Interviewer: An isoleucine sits in a loop beside an alanine-rich helix, its backbone open to hydrogen bonding. It belongs to our target, a bacterial non-specific serine/threonine protein kinase, and the binder is a 92-residue miniprotein.

Target sequence: MSLAAGTRLGSYEVVALLGAGGMGEVYRAHDTRLGRQVAIKILPDPFALDPERLARFEREAHVLASLNHPNIAAIYGLEETDGVRALVLELVEGPTLADRIAEGAIPLAEALLAARQIADALGTAHEQGIIHRDLKPANIKLRPDGTVKTP

Starting binder: MSLSEEEKERRKELRKDIAKALIILIYMIFRPDDNDEREEELMKALDIFLEEFGFEDPDEAIDLAEELKKKDPNDPEFDKLIDILKKRREEQ

The predicted pose of the binder on its target:
């Protein structure tokens, strides 16, 4: 079930679908209160999630929202409007690490810098009780300055 | 570039995270059909990365990958990681 462009979720206005998968749909949205673009991840129907999975999700979101890590995409908040639950996230645009890898092998120094950032991001999330992340090159964004962002 | 004993213990607790980073490092540097020069660069990158995160003993990294494979035995990425780490050990 896709949200149409112009749909309002609280103070956020849906602009376009960015992607969909087993974890739900992700949209580009405009934060009408702060005047910025965000990503909004729609959660599956709450009736389809058992209470334990929902509670775990909320704990992880709360912990991630309290983190300020340069290599982890920020969580700005949770939105619940008309039975729809969504995470409001930092919009990270640009090529993925998979896109860069497809262009050819990455030089040693750049690869080590990226791998170090990924390990640090995973370790920080793990220390806060967030484990079993499904990280892969297609889910990692690479900025021009060499900074990586994990979801 | 030795890490403190506290940092080494912390990284052992985060073994899955380090293995994931290693898998991604391999994808960044090495293609299945790459020549010996690219394979040599991969081995150099593994040495640097593993030393940075306190995996100085070649068997320790292999044990980590095998332990993670036991928890997820159908994931082919752990098999790839184990094969590469064993090849690295043989070249030392």
């Amino acid at each position: 079930m896709s949200l149409a462009a112009g749909t309002r979720l609280g103070s956020y206005e849906v602009v376009a679908l960015l992607g969909a998968g087993g974890m739900g749909e992700v949209y580009r949205a405009h934060d009408t209160r702060l005047g910025r673009q965000v990503a909004i991840k729609i959660l599956p129907d709450p009736f389809a999630l058992d209470p334990e999975r929902l509670a775990r999700f909320e704990r992880e979101a709360h912990v991630l929202a309290s983190l300020n890590h340069p290599n982890i995409a920020a969580i700005y908040g949770l939105e619940e409007t008309d039975g729809v639950r969504a995470l409001v996230l930092e919009l990270v645009e640009g090529p993925t690490l998979a896109d860069r890898i497809a262009e050819g092998a990455i030089p040693l120094a750049e690869a080590l810098l990226a791998a170090r950032q990924i390990a640090d991001a995973l370790g920080t999330a793990h220390e806060q009780g967030i484990i079993h992340r499904d990280l892969k090159p297609a889910n990692i964004k690479l900025r021009p300055d060499g900074t990586v962002k994990t979801p | 570039m030795s890490l403190s004993e506290e940092e080494k213990e912390r990284r052992k607790e985060l073994r899955k995270d380090i293995a994931k980073a290693l898998i991604i490092l391999i994808y960044m540097i090495f293609r299945p059909d790459d020549n010996d020069e690219r394979e040599e660069e991969l081995m150099k990158a593994l040495d640097i990365f593993l030393e940075e995160f306190g995996f100085e003993d070649p068997d320790e990294a292999i044990d980590l990958a095998e332990e993670l494979k036991k928890k997820d035995p159908n994931d082919p990425e752990f098999d790839k990681l184990i094969d590469i780490l064993k090849k690295r050990r043989e070249e030392q």

How does the binder meet that residue, Ile106?

Designer: Its Met28, on the first helix, packs against Ile106 and pairs backbones with it. Every structure and binding effect here is a computed prediction, with nothing measured.

Interviewer: Binder Leu25 packs on target Ala111, Leu112 and Ala115, Tyr27 on target Pro137, and Arg31 hydrogen-bonds to the target backbone at Ile101 and Gly104. With L25I/Y27Q/R31F/R38K, would binding suffer?

Designer: Yes, severely, by prediction. No reliable pose emerges, so no single substitution can be blamed.

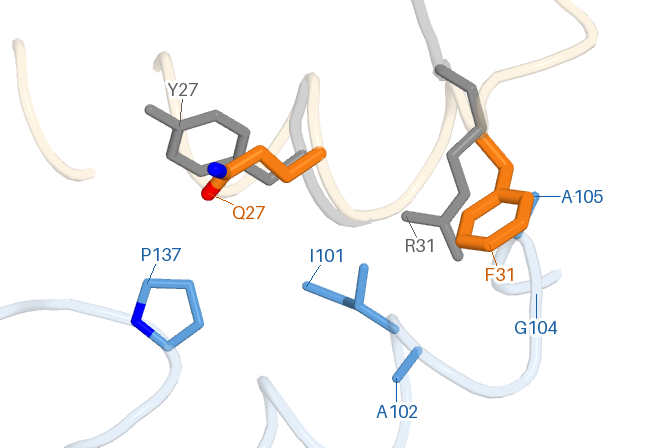
R31F and Y27Q near target Ile101, Gly104 and Pro137, with old side chains gray, new ones orange and target residues blue. In every panel, a dashed line is a polar contact in that particular model; only those that persist from model to model count as bonds in the text.

Interviewer: Binder Leu14 rests on target Gly123 and His126. Is L14Y/Y27K/R31G a downgrade from the start?

Designer: No, a predicted upgrade, and all three carry forward. Tyr14 keeps those partners, Lys27 and Gly31 only graze the target, and binder Pro32 gains target Ala102. Trimming the arginine may let that loop settle closer, though the credit is shared.

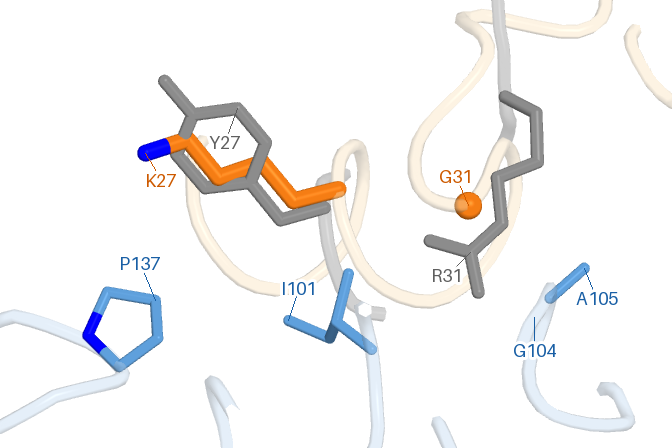
R31G and Y27K near target Ile101, Gly104 and Pro137, the old binder overlaid on the new pose.

Interviewer: Binder Ile24 now contacts target Pro137, while on the second helix Ala45 meets target Leu112 and Phe49 covers target Ala115 and Ala119. Is I24K/A45E/F49W deleterious?

Designer: Yes, strongly in the prediction, with no dependable pose. Two charges facing nonpolar surface are plausible causes.

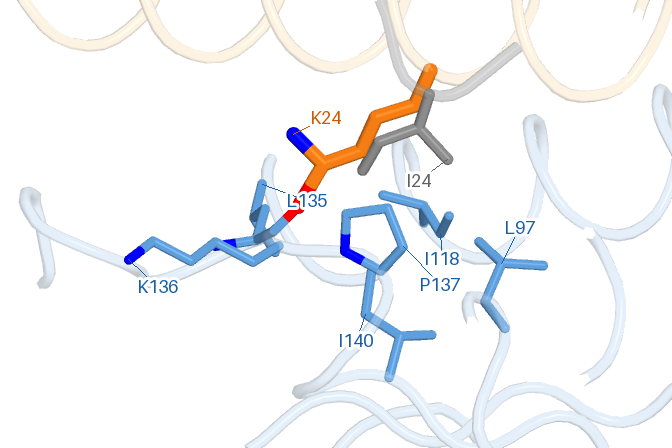
I24K near target Ile118, Leu135 and Pro137.

Interviewer: Binder Leu25 lies on target Ala111 and Ala115, and Glu41 grazes target Leu108. Does L25I/E41F/F49D improve affinity?

Designer: No, predicted affinity drops sharply. Phe41 gains target Leu108, but Ile25 loses target Ala111 and Asp49 makes no lasting contact. A carboxylate probably covers alanines poorly.

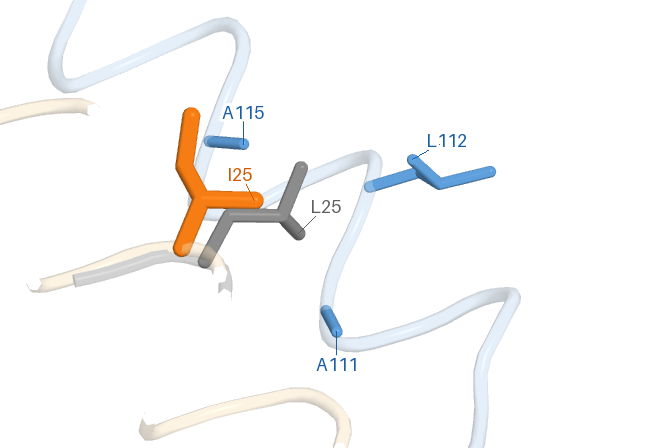
L25I near target Ala111, Leu112 and Ala115.

Interviewer: Binder Ile48, like Ala45, packs on target Leu112. Would binding suffer with I24S/E41K/A45G/I48N?

Designer: Yes, it is predicted to suffer badly, and the pose is uncertain. Three nonpolar contacts shrink or turn polar, which likely leaves too little to bury.

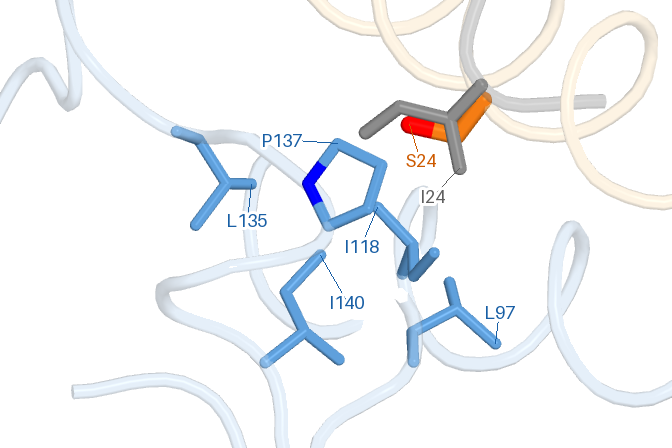
I24S near target Ile118, Leu135 and Pro137.

Interviewer: Binder Met28 nestles among target Leu97, Ile101, Ile106, Ala111, Ala114 and Ala115, and Pro32 rests on target Ala102 and Gly104. Is R11Y/M28F/P32M a downgrade?

Designer: Yes, a large predicted one, without a trustworthy pose. A rigid ring may not fit where methionine bends into place.

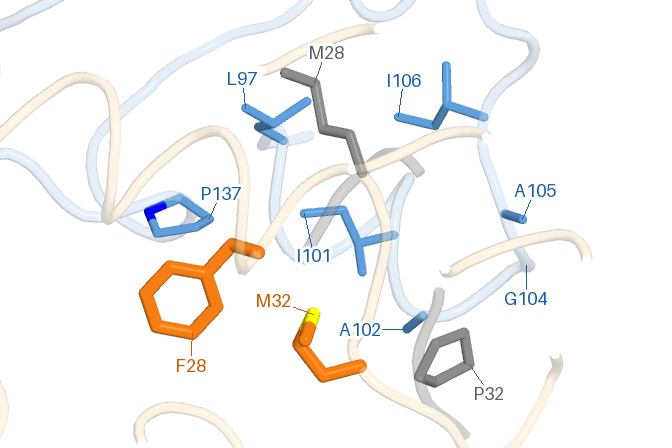
M28F and P32M near target Leu97, Ile101 and Ile106, the variant overlaid on the earlier pose.

Interviewer: Binder Asp17 packs on target Leu122, and Ile29 on target Leu108 and Ala111. Is R10M/D17A/I29Q/P32Y deleterious?

Designer: Yes, the predicted harm is large. Gln29 hydrogen-bonds to the target's Ile106 backbone and Tyr32 packs there, but binder Arg38 loses its own bond to it. The newcomers may displace the arginine.

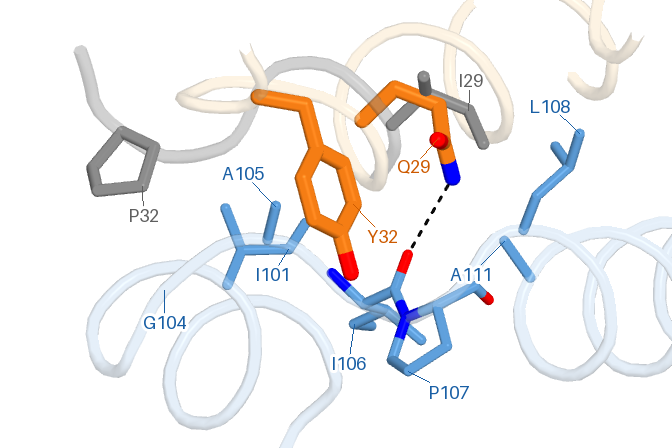
I29Q and P32Y near target Ile106, Pro107 and Leu108.

Interviewer: Binder Glu52 forms a salt bridge with target Arg116. Does P32D/E41Q/E52L improve affinity?

Designer: No, computed affinity falls steeply. Leu52 touches that arginine but cannot pair with its charge, and Asp32 hardly reaches target Ala102. Either loss could matter.

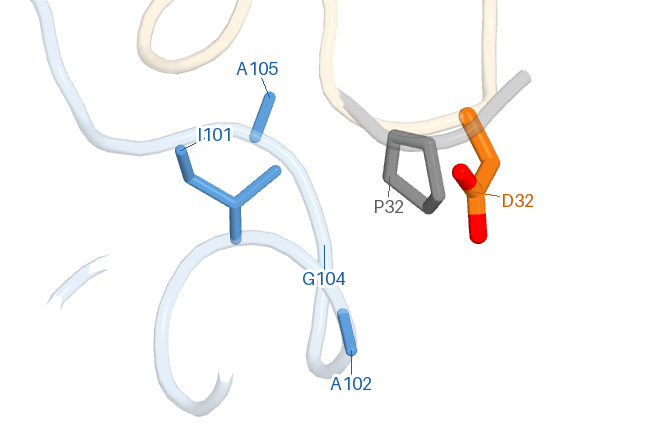
P32D near target Ala102 and Gly104.

Interviewer: Binder Tyr14 packs on target Gly123 and His126, while Lys27 skims target Ile101 and Pro137. Would Y14A/K27L/I29V hurt binding?

Designer: Yes, binding is predicted to weaken. Ala14 and Val29 only brush the target, and Leu27 adds nothing. The shorter side chains probably fall short of their partners.

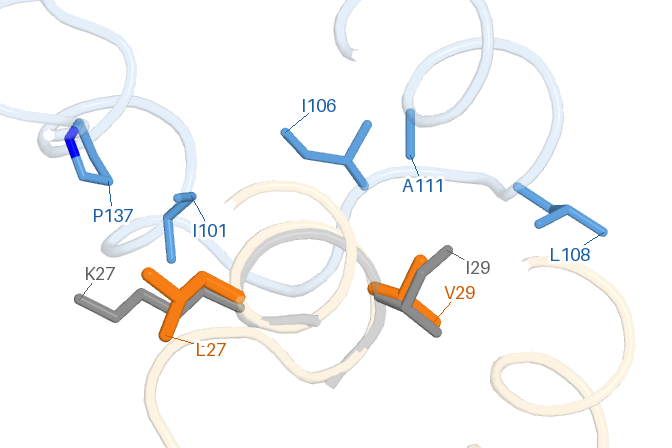
I29V and K27L near target Leu108, Ala111 and Pro137.

Interviewer: Binder Arg38, in a loop, packs on target Ala105 besides bonding to target Ile106. Is E9D/I29M/R38M/F49I a downgrade?

Designer: Yes, a major one as modelled. Met38, with no side-chain donor, loses contact. Met29 misses target Ala111, and Ile49 leaves its alanines for target Leu112. Several supports seem to go together.

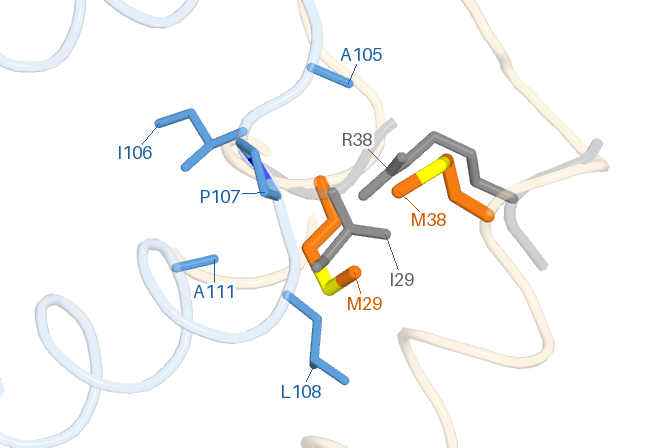
I29M and R38M near target Ala105, Ile106 and Leu108.

Interviewer: Binder Lys20 grazes target His132, and Lys44 grazes target Leu108. Is K20Y/K27Y/K44E deleterious?

Designer: Yes, by prediction. Neither tyrosine finds firm packing, and Glu44 stays marginal. The contacts don't explain the drop.

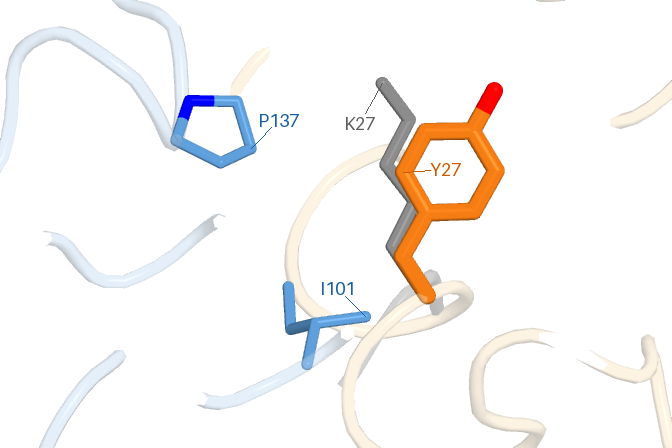
K27Y near target Ile101 and Pro137.

Interviewer: Binder Arg10 skims target His126, and Ile18 packs on target Ala119. Does R10M/D17G/I18A/P32A improve affinity?

Designer: No, predicted affinity is about steady, and the variant isn't kept. The three smaller residues touch only lightly, but Met10 packs on target Glu127 and binder Tyr14 hydrogen-bonds to target Asp120, perhaps compensating.

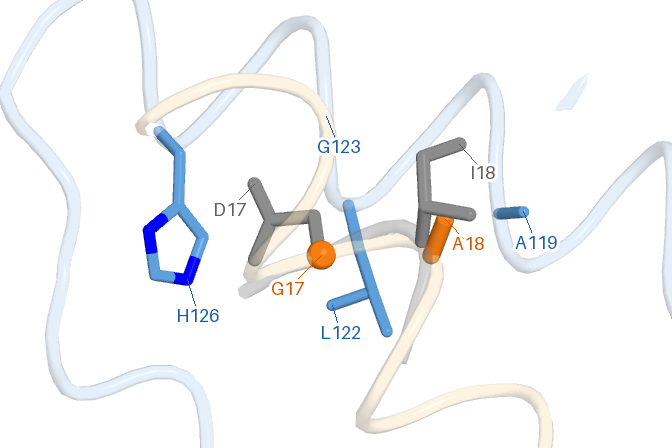
D17G and I18A near target Ala119, Leu122 and His126, the old binder overlaid on the new pose.

Interviewer: Binder Phe30 brushes target Ala105, and Ala45 sits against target Leu112. Would binding suffer with E9Q/K20N/F30N/A45S?

Designer: Yes, it is expected to. Ser45 keeps that contact, and the others remain peripheral. A hydroxyl against leucine may cost something, but the cause is unclear.

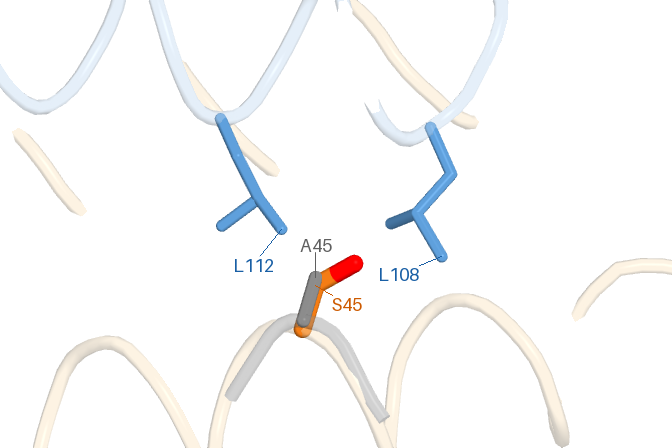
A45S near target Leu108 and Leu112.

Interviewer: Binder Phe53 covers target Ala119, along the helix from Leu25's partners. Is R10K/L25Q/A45I/F53W a downgrade?

Designer: Yes, a steep predicted downgrade. Trp53 keeps its partner, but Gln25 scarcely touches target Ala115 and Ile45 moves to target Leu108. Added polarity and bulk may unsettle the packing.

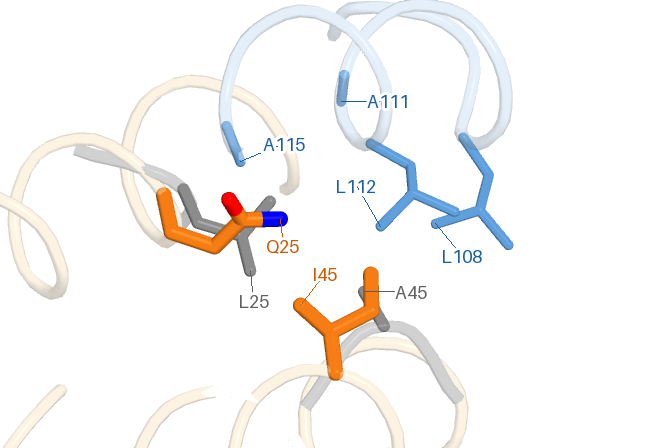
L25Q and A45I near target Leu108, Leu112 and Ala115.

Interviewer: Binder Glu13 grazes target His132, and Met28 fills its nonpolar pocket. Is R10I/E13V/M28D deleterious?

Designer: Yes, severely in the model. The pose shifts, with Asp28 out of the pocket and against target Pro137. Burying a charge there is probably too costly.

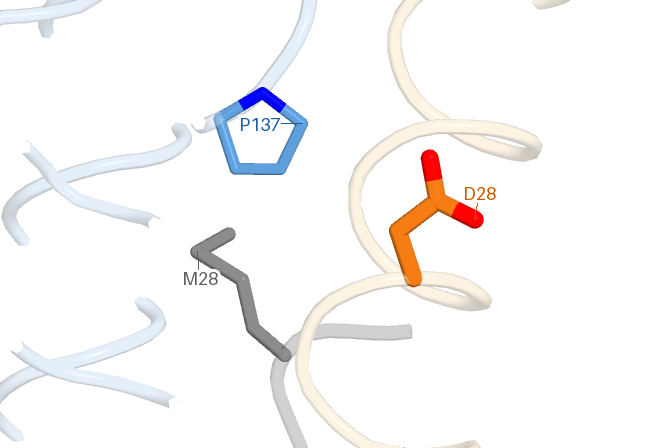
M28D near target Pro137, the old binder overlaid on the new pose.

Interviewer: Binder Ser2, Lys12 and Leu46 make no lasting target contact, while Asp17 meets target Leu122. Does S2K/K12R/D17K/L46I improve affinity?

Designer: No, computed affinity holds roughly level, so nothing carries forward. Lys17 adds hydrogen bonds to target His126 and the Ile131 backbone, which may merely replace bonds to water.

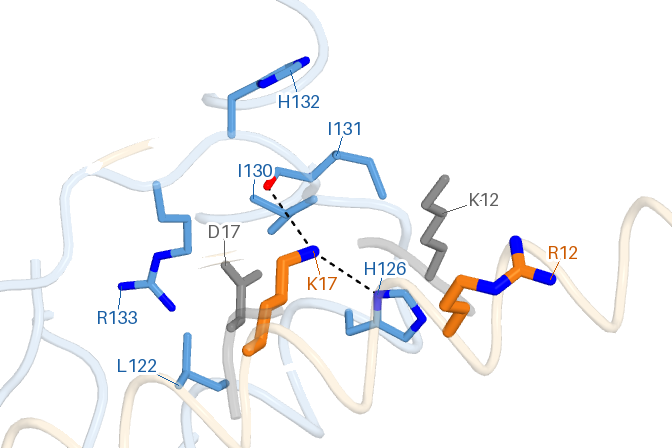
D17K and K12R near target Leu122, His126 and Ile131.

Interviewer: Binder Lys20 and Ala21 just brush target His132 and Ile118, respectively, and Glu91 has no steady partner. Would D17E/K20A/A21G/E91R hurt binding?

Designer: No, predicted binding improves, making this the best design so far. Glu17 keeps target Leu122, binder Ala20 and Ile24 gain target Leu135, and binder Glu6 forms a salt bridge with target Arg59, although binder Leu25 loses its packing. Smaller side chains may let the helix approach Leu135, but no substitution is isolated.

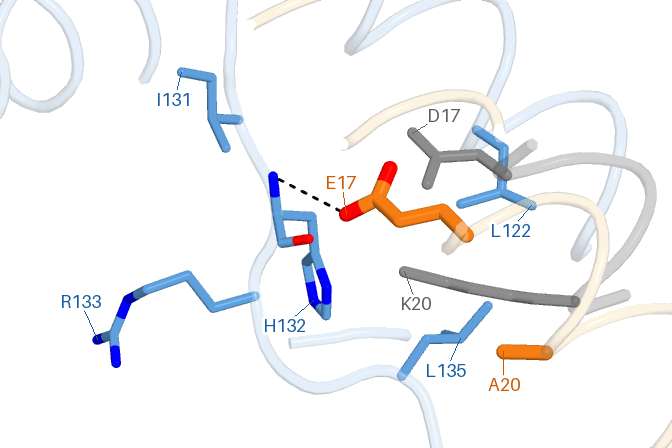
D17E and K20A near target Leu122, His132 and Leu135.

Interviewer: Binder Tyr14 now packs on target Leu122 and His126, Phe49 on target Ala115 and Ala119, and Phe53 on target Ala119 and Leu122. Is Y14S/A45R/F49L/F53Y a downgrade?

Designer: Yes, as predicted. Ser14 hydrogen-bonds to target His126 and Tyr53 to the target's Ala115 backbone, but both leave Leu122, and Leu49 loses its alanines. The new bonds apparently cannot repay the lost packing.

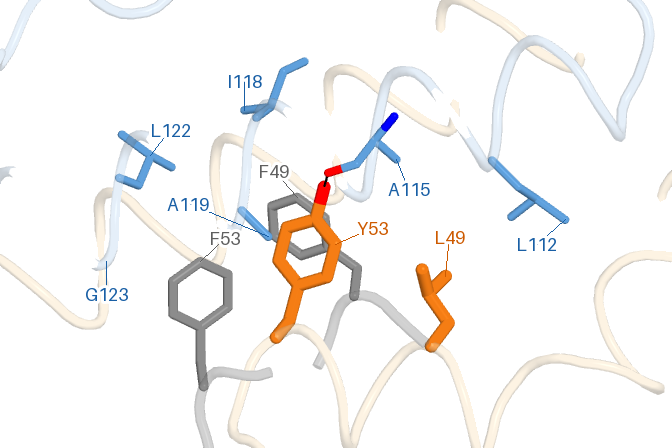
F53Y and F49L near target Ala115, Ala119 and Leu122.

Interviewer: Which design is best overall?

Designer: The one combining L14Y/Y27K/R31G with D17E/K20A/A21G/E91R. It is predicted to bind far better than the start, with a confidently modelled interface.

Final binder: MSLSEEEKERRKEYRKEIAAGLIILIKMIFGPDDNDEREEELMKALDIFLEEFGFEDPDEAIDLAEELKKKDPNDPEFDKLIDILKKRRERQ

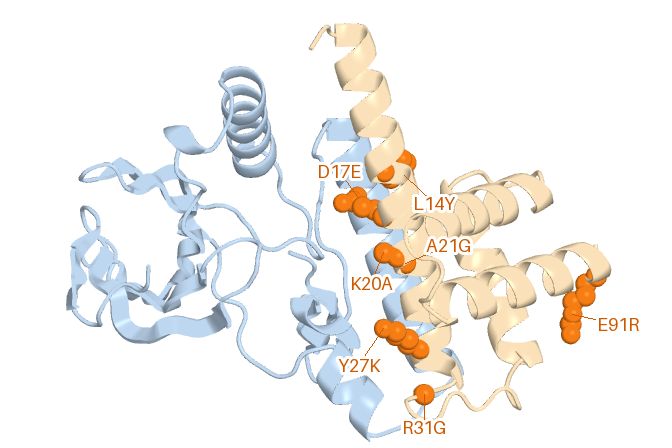
The final complex, with the target pale blue, the binder pale orange and side chains differing from the start as orange spheres.

Interviewer: What does this target want from a binder?

Designer: The predictions favor a largely nonpolar face, though every variant mixes substitutions, so individual preferences are inferences. At its center is a flexible methionine at binder position 28, filling the pocket beside target Ile106 while Arg38 bonds to that residue's backbone. Binder Ile24 covers target Leu135 and Pro137, and Ile29 and Ile48 cover target Ala111 and Leu112. Aromatic rings suit binder positions 14, 49 and 53, over the target helix from Ala115 to His126.

Compact residues appear to suit binder positions 20, 21, 31, 32 and 45, while position 17 tolerates glycine or either charge. The predictions argue against charged or polar side chains at binder positions 24, 25, 28 and 49, against bulk at 32, and against trading nonpolar packing for extra hydrogen bonds.